# Antibody Fv variants against a Mucilaginibacter tetratricopeptide repeat protein

Target sequence: MKTLILVLLIIYSAWQTETFEQSYQEGFAFLQARNFQSAIAKFKYSYKINRNYKTAYYIALCYSRMHSVDSCKKYAQIVMNDSQTPANYKLESRNMYNSTQSNISVSGRMESETDK

Starting Fv, with heavy and light chains each numbered sequentially: VH: EVQLQQSGTVLARPGASVKMSCEASGYTFTSYVIHWLKKRPGQGLEWIGTISPLVGSTSYNQRFKGKAKLTAVTSTSTAYMELSSLTNEDSAVYYCTRQDITEHYSDILAYWGQGTTLTVSS VL: DIQMTQTTSSLSASLGDRVTISCRASQDISKFLTWYQQKPDGTVKLLIYYASSLYSGVPSRFSGSGSGTDYSLTISNLEQEDVANYFCQQSESLPFTFGGGTKLEIK

The predicted pose of the binder on its target:
Amino acid sequence: MKTLILVLLIIYSAWQTETFEQSYQEGFAFLQARNFQSAIAKFKYSYKINRNYKTAYYIALCYSRMHSVDSCKKYAQIVMNDSQTPANYKLESRNMYNSTQSNISVSGRMESETDK
Amino acid sequence: EVQLQQSGTVLARPGASVKMSCEASGYTFTSYVIHWLKKRPGQGLEWIGTISPLVGSTSYNQRFKGKAKLTAVTSTSTAYMELSSLTNEDSAVYYCTRQDITEHYSDILAYWGQGTTLTVSS
Amino acid sequence: DIQMTQTTSSLSASLGDRVTISCRASQDISKFLTWYQQKPDGTVKLLIYYASSLYSGVPSRFSGSGSGTDYSLTISNLEQEDVANYFCQQSESLPFTFGGGTKLEIK
Repeated sequence: MKTLILVLLIIYSAWQTETFEQSYQEGFAFLQARNFQSAIAKFKYSYKINRNYKTAYYIALCYSRMHSVDSCKKYAQIVMNDSQTPANYKLESRNMYNSTQSNISVSGRMESETDK
Repeated sequence: EVQLQQSGTVLARPGASVKMSCEASGYTFTSYVIHWLKKRPGQGLEWIGTISPLVGSTSYNQRFKGKAKLTAVTSTSTAYMELSSLTNEDSAVYYCTRQDITEHYSDILAYWGQGTTLTVSS
Repeated sequence: DIQMTQTTSSLSASLGDRVTISCRASQDISKFLTWYQQKPDGTVKLLIYYASSLYSGVPSRFSGSGSGTDYSLTISNLEQEDVANYFCQQSESLPFTFGGGTKLEIK
């Protein structure tokens, strides 16, 4: 009984690790090919299995490259608030958050009015 | 250490097709995309398209859709580009490149093949 | 498509000089701007990415700056090995587009 439960836990843990890595790598491949929608789908699946800051960062990055303001801000905030996030990733996530304003479009932004 | 070895010079007639290769070494082929570029004399580079060897996803510059076809064979770590219905306008040097990954995850072309010269003569 | 313009097609300078090469985008590219060097033998090296970040192994006499639509590459303390064609590339959106290049010569 105890041995069977331990074996099942080991198998379950190994399955989750393999599934995370596979979906993460596929998401990264789609990101590199600029297929942001497919990348997000793979990264979100990976994120459900293992909630880590780097996967959330790539989701934010994909939404940023798609000019999807609200979704980018959501995931950038998750990255900034994660205690495991290194300082450089927090900085880049803050930059993404601040540069994607929901109440103005990129085409309507004026440099002299948005700086300062 | 990262190397992209491109196939040799091609002489072709109008209307023909050509398939050129880009053999990668020094890294895990499926981990990075390959971009293809065109350079004509006196003109800037043009991006043709991108292929991911891992997932088979491709992106094409609209100007090259129907002209170029990108494929990859993971067992030989080789990317291919086929150009069809050749005209004099296809005479150029063609590069394959592998992107690098940066802290901004910019699409940077860090590693370049030596180029394949295609001459289309009537 | 985002048009990339390098107005100066050739530039002549002396050893030890500081030169600046300009690149302009037809719209905001959010610092997704890369500088490349192509030597006369045809080899291409990446110099600067994300407008101002120095690529690994590139001498510090190369620097980049700019934002929005206007970007520049600066070469300080010009050396003979810097004779090359310099071109910019935007990667903000597809298709990737390139500047026409600036050929640098030493007098």

All structures and outcomes below were predicted by modelling, and none was measured in the laboratory.

## Heavy and light loops around target Gln32 and Arg34

Variant 1 combined heavy p.Val33Tyr, heavy p.Gln99Asn and light p.Ser91Ile, and predicted binding was much weaker than for the parent sequence, initially the starting Fv. Heavy Val33 had rested against target Gln32, heavy Gln99 had grazed it, and light Ser91 had made backbone hydrogen bonds to target Arg34 and Arg65. Added bulk may have crowded these sites, but the variant could not be placed reliably.

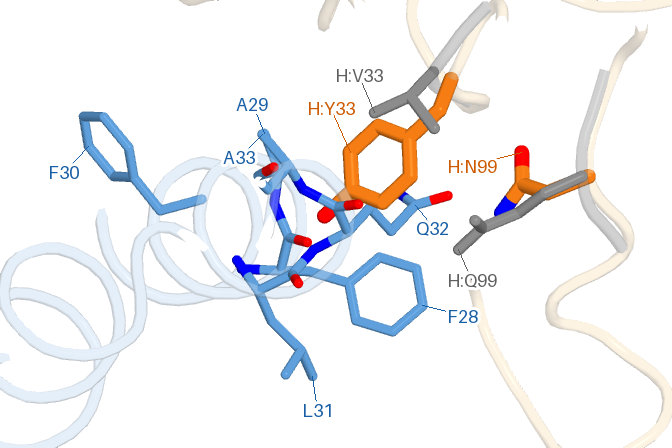
Heavy p.Val33Tyr and p.Gln99Asn overlaid on the parent pose near target Gln32 and Ala33, with old side chains gray, new ones orange and target residues blue. Here and below, any dashes link polar atoms that lie close in one sampled model; some don't hold up in repeat predictions, and the text doesn't count them.

With heavy p.Ser57Val and p.Asp107Arg, variant 2 was predicted to bind much worse. Ser57 had contacted target Phe30, and Asp107 in CDR-H3 had formed a salt bridge with target Arg34. No dependable pose emerged, though reversing the charge plausibly turned attraction into repulsion.

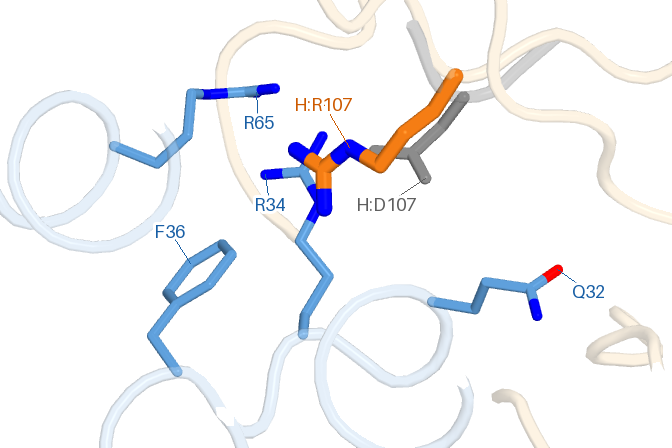
Heavy p.Asp107Arg overlaid on the parent pose, with target Arg34 and Arg65.

Variant 3, carrying heavy p.Tyr32Phe, heavy p.Ser52Tyr and light p.Phe32Glu, underperformed in silico. Heavy Tyr32 and Ser52 had only brushed target Gln32 and Ala29, respectively, while light Phe32 had lain against target Arg65. Tyrosine may have been too large for heavy position 52, but the new contacts were unresolved.

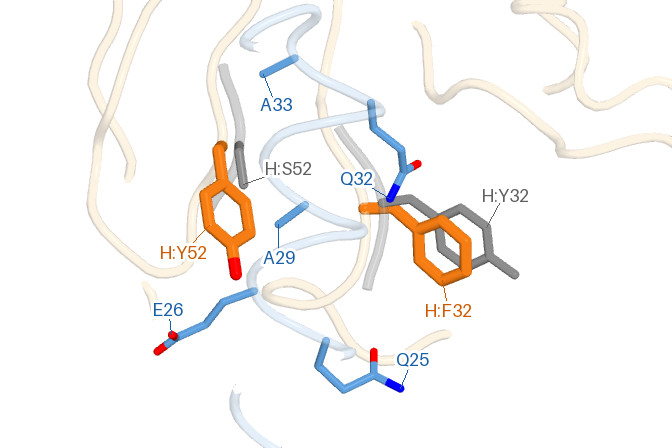
Heavy p.Ser52Tyr and p.Tyr32Phe overlaid on the parent pose, with target Ala29 and Gln32.

## CDR-H2 and neighbouring loops along target Gln25 to Asn35

Heavy p.Ser57Arg, heavy p.Ser59Leu and light p.Glu92Ser gave variant 4 much weaker predicted binding. Its placement was uncertain. Leucine could not reproduce the side-chain hydrogen bond from heavy Ser59 to the backbone of target Ala33, and arginine added bulk beside target Phe30. Light Glu92 had bonded to target Arg34 and Arg65 through its backbone, and its charge may also have suited them.

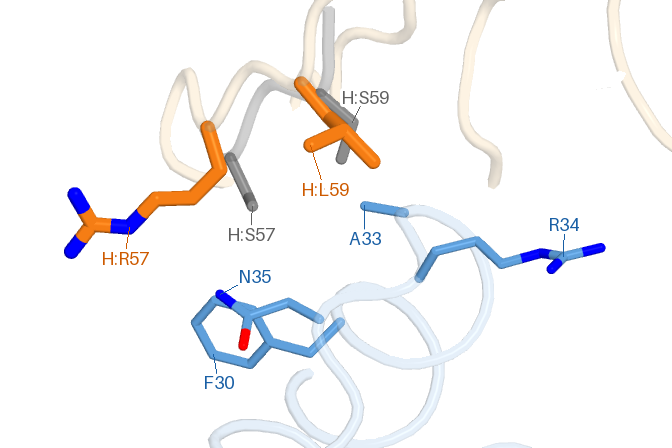
Heavy p.Ser57Arg and p.Ser59Leu overlaid on the parent pose, with target Phe30 and Ala33.

Variant 5 introduced heavy p.Leu54Pro, p.Ser57Phe and p.Asp107Met and underperformed greatly in silico. Leu54 had covered target Gln25, Glu26 and Ala29, Ser57 had met target Phe30, and Asp107 had paired with target Arg34. Methionine ruled out that salt bridge and proline may have distorted CDR-H2, although the model settled on no clear arrangement.

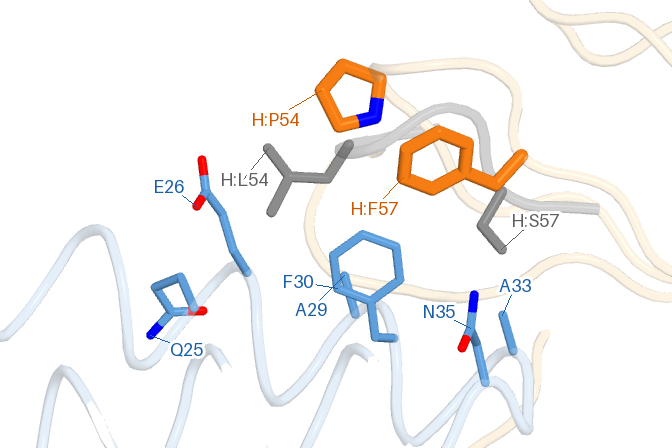
Heavy p.Ser57Phe and p.Leu54Pro overlaid on the parent pose, with target Gln25, Glu26, Ala29 and Phe30.

Variant 6 paired heavy p.Ser57His with light p.Leu94Tyr and was predicted to bind better. Heavy His57 kept the contact with target Phe30 and also reached and hydrogen-bonded to target Asn35. Light Tyr94 lay against target Arg34 as leucine had, offering a ring well suited to arginine's flat, charged end. Either replacement could have offset the contacts lost between heavy His104 and target Glu92 and between light Phe32 and target Arg65. This variant became the parent sequence.

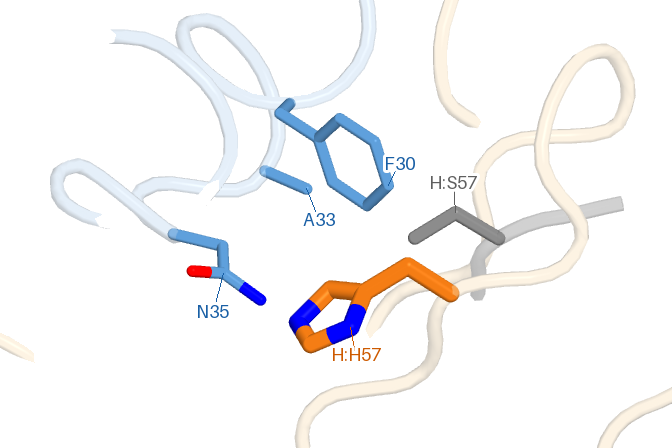
Heavy p.Ser57His with target Phe30, Ala33 and Asn35.

For variant 7, with heavy p.His57Arg, light p.Phe32Leu and light p.Ser91Thr, predicted binding was weaker. Heavy Arg57 left target Phe30 and merely grazed target Asn35, without histidine's hydrogen bond, which may explain the decline. Light Leu32 lost an already marginal contact, while light Thr91 kept the backbone bond to target Arg34. The pose also shifted, separating heavy Val33 from target Ala33.

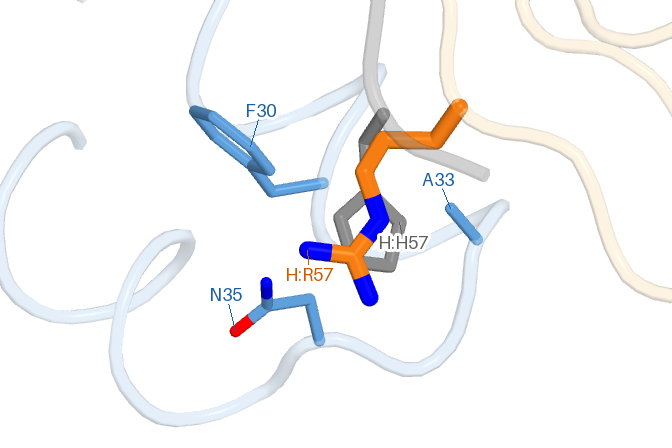
Heavy p.His57Arg with target Phe30, Ala33 and Asn35.

## CDR-H1, CDR-H3 and the target helices

Heavy p.Val33Ser with light p.Phe32Tyr made variant 8, which underperformed in silico. Heavy Ser33 gained a backbone hydrogen bond to target Gln32 but gave up valine's contact with target Ala33, and light Tyr32 reached target Arg65. The pose moved and heavy His57 lost its packing against target Phe30 and Asn35, possibly outweighing these gains.

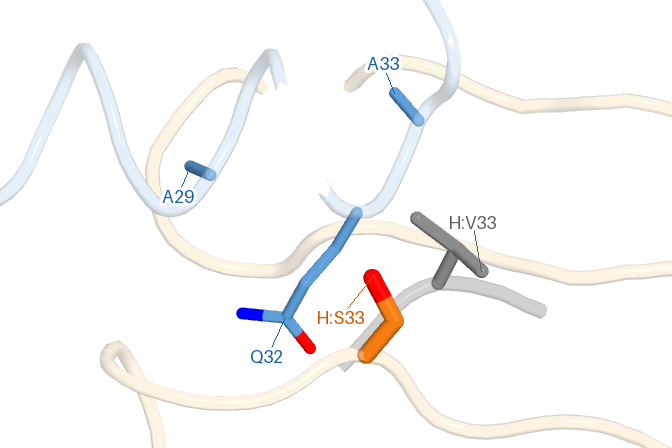
Heavy p.Val33Ser with target Ala29, Gln32 and Ala33.

Variant 9 combined heavy p.Val33Ser, p.His104Phe and p.Ser106Phe, and predicted binding was stronger. In CDR-H3, His104 had only skimmed the target and Ser106 had made no lasting contact. Phe104 now lay against target Tyr57, Asn88, Tyr89 and Glu92, and Phe106 against target Leu31, Phe36, Leu61 and Arg65. Ser33 again bonded to target Gln32, and heavy His57 again lost packing as the pose shifted. Since Ser33 also appeared in the weaker variant 8, burial of the two rings against largely aromatic and aliphatic surfaces was the likelier source of the gain. All three replacements entered the parent sequence.

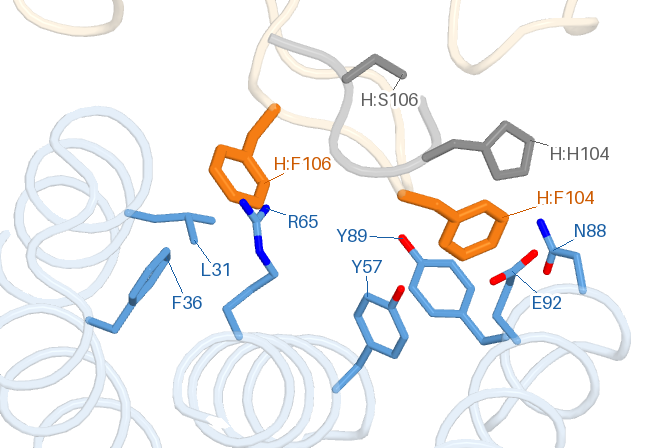
Heavy p.His104Phe and p.Ser106Phe with target Leu31, Phe36, Tyr57, Arg65, Asn88, Tyr89 and Glu92.

Variant 10, with heavy p.His57Ser, p.Gln99Ala and p.Ile101Phe, outperformed the parent sequence in silico. The restored Ser57 contacted target Phe30, whereas histidine had moved to target Ala33. Ala99 gave up glutamine's contact with target Gln32, and Phe101 met target Phe28 and Gln32 as isoleucine had, but with a broader face. Heavy Thr50 gained contact with target Ala33, and heavy Ser52 and Ser59 bonded to the backbones of target Ala29 and Ala33, respectively. This suggested closer seating of CDR-H2, though no single replacement could be credited. All three were carried forward.

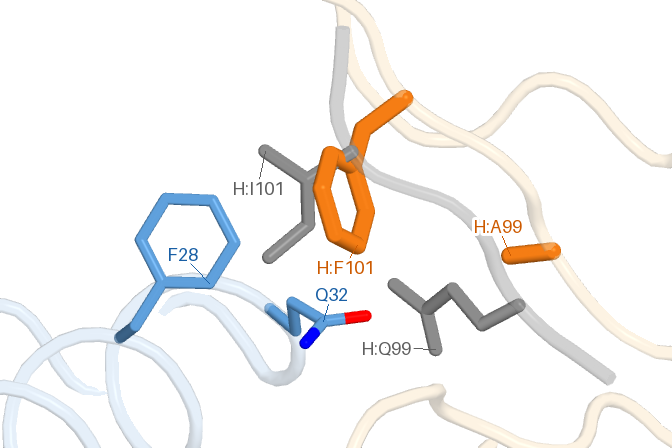
Heavy p.Ile101Phe and p.Gln99Ala with target Phe28 and Gln32.

## Polar contacts and the interface rim

Variant 11 carried heavy p.Ser52Leu, heavy p.Glu103Gln and light p.Asp28Arg and was predicted to bind much worse. Heavy Leu52 still touched target Ala29 but lost serine's hydrogen bond, and heavy Ser33, Thr50 and Leu54 each lost a contact. Heavy Gln103 preserved the interactions with target Tyr58 and Tyr89, and light position 28 stayed clear of the target. As in variant 3, bulk at heavy position 52 was a plausible cause, although the charge changes may have contributed.

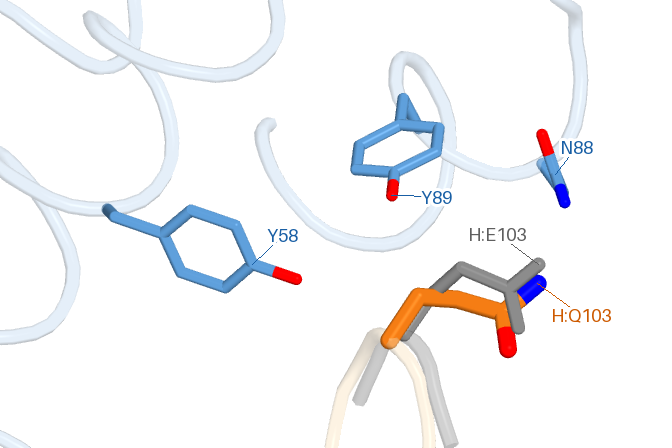
Heavy p.Glu103Gln with target Tyr58, Asn88 and Tyr89.

Predicted binding was much weaker for variant 12, comprising heavy p.Ser33Asn, heavy p.Ser57Val and light p.Ser93Trp. Heavy Asn33 still bonded to target Gln32, now to its backbone, heavy Val57 stayed against target Phe30, and light Trp93 made fuller contact with target Arg109. Heavy Thr50 parted from target Ala33, but the contacts did not explain so large a decline.

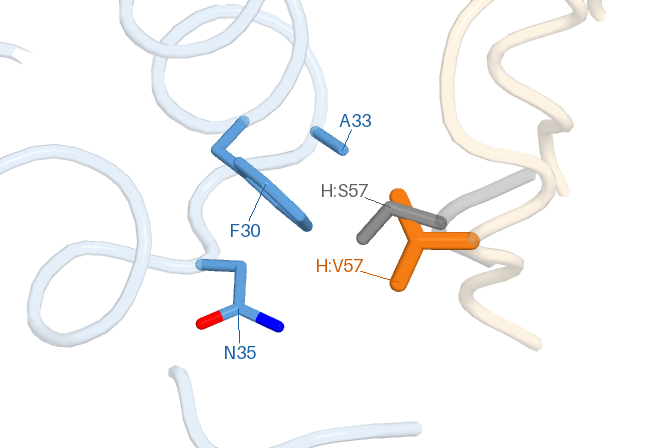
Heavy p.Ser57Val with target Phe30, Ala33 and Asn35.

Heavy p.Ser31Glu, p.Leu54Gly and p.Asp107Ser formed variant 13, which underperformed greatly in silico. With no trustworthy pose, the fate of Ser31's backbone bond to target Gln32 was unknown. Glycine removed the side chain covering target Gln25, Glu26 and Ala29, and serine removed the charge paired with target Arg34. Either loss could have been costly.

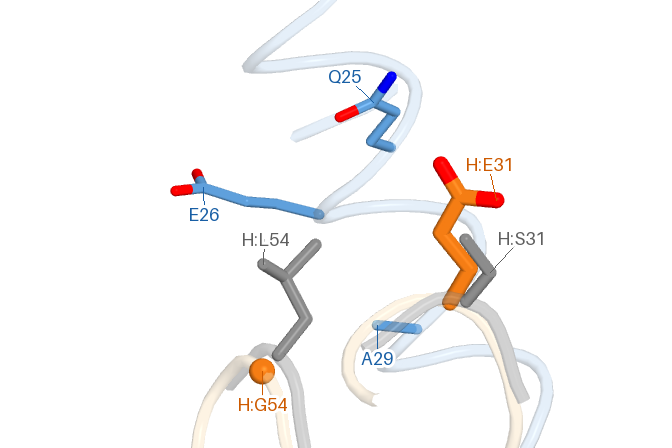
Heavy p.Ser31Glu and p.Leu54Gly overlaid on the parent pose, with target Gln25, Glu26 and Ala29.

Variant 14, with heavy p.Ser31Leu, heavy p.Ser59Arg and light p.Ser30His, was predicted to bind much worse. Heavy Leu31 retained the backbone bond to target Gln32, and light His30 added only a glancing contact with target Arg109. Heavy Arg59 lost serine's hydrogen bond to target Ala33, and heavy Thr50, Ser52 and Leu54 lost contacts as the pose shifted. Together with variant 4, this suggested that heavy position 59 suited a small hydroxyl side chain.

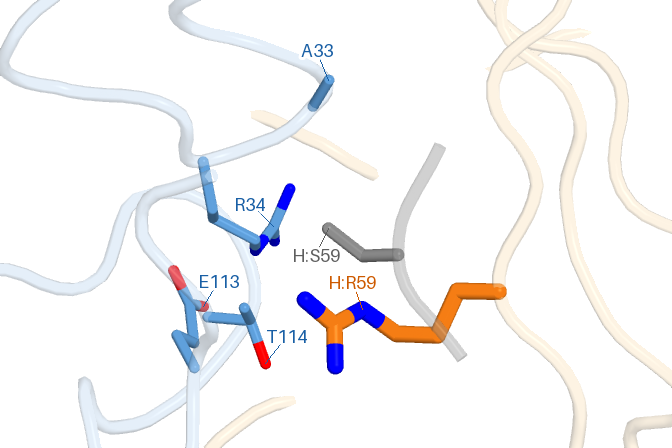
Heavy p.Ser59Arg with target Ala33, Arg34 and Glu113.

Heavy p.Tyr32Phe, light p.Ser91Thr and light p.Ser93Thr left predicted binding essentially unchanged in variant 15. Heavy position 32 and light position 93 remained peripheral, and light Thr91 kept the backbone bond to target Arg34. These conservative replacements appeared tolerated but were not retained.

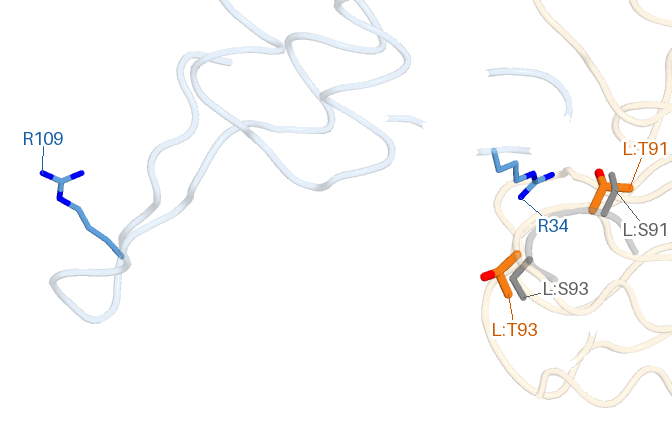
Light p.Ser91Thr and p.Ser93Thr with target Arg34 and Arg109.

## The complex and its requirements

Variant 10 was the best overall and was predicted to bind much better than the starting Fv, with a confidently modelled interface. It retained heavy p.Val33Ser, p.Gln99Ala, p.Ile101Phe, p.His104Phe and p.Ser106Phe, plus light p.Leu94Tyr.

Final sequence: VH: EVQLQQSGTVLARPGASVKMSCEASGYTFTSYSIHWLKKRPGQGLEWIGTISPLVGSTSYNQRFKGKAKLTAVTSTSTAYMELSSLTNEDSAVYYCTRADFTEFYFDILAYWGQGTTLTVSS VL: DIQMTQTTSSLSASLGDRVTISCRASQDISKFLTWYQQKPDGTVKLLIYYASSLYSGVPSRFSGSGSGTDYSLTISNLEQEDVANYFCQQSESYPFTFGGGTKLEIK

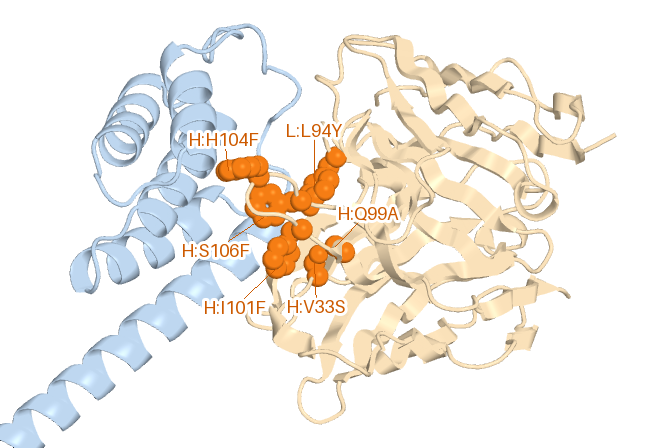
The final complex, with the target pale blue, the binder pale orange and side chains differing from the start as orange spheres.

Although no replacement was tested alone, the predictions favored an aromatic CDR-H3, with heavy Phe101, Phe104 and Phe106 covering target Phe28, Leu31, Tyr57, Tyr58, Leu61 and Tyr89. At target Arg34, they favored an acidic partner at heavy 107, rings at light 94 and 96, and backbone bonds from light 91 and 92. Along target Gln25 to Ala33, they favored hydrophobic heavy Leu54 and Val55, backbone bonds from heavy 31 and 33 to target Gln32, and small hydroxyl side chains at heavy 52 and 59. Serine or histidine suited heavy 57, depending on the pose. Combinations that enlarged heavy 52 or 59, replaced heavy Leu54, put arginine or valine at heavy 57, or removed the charge of heavy Asp107 were consistently disfavored.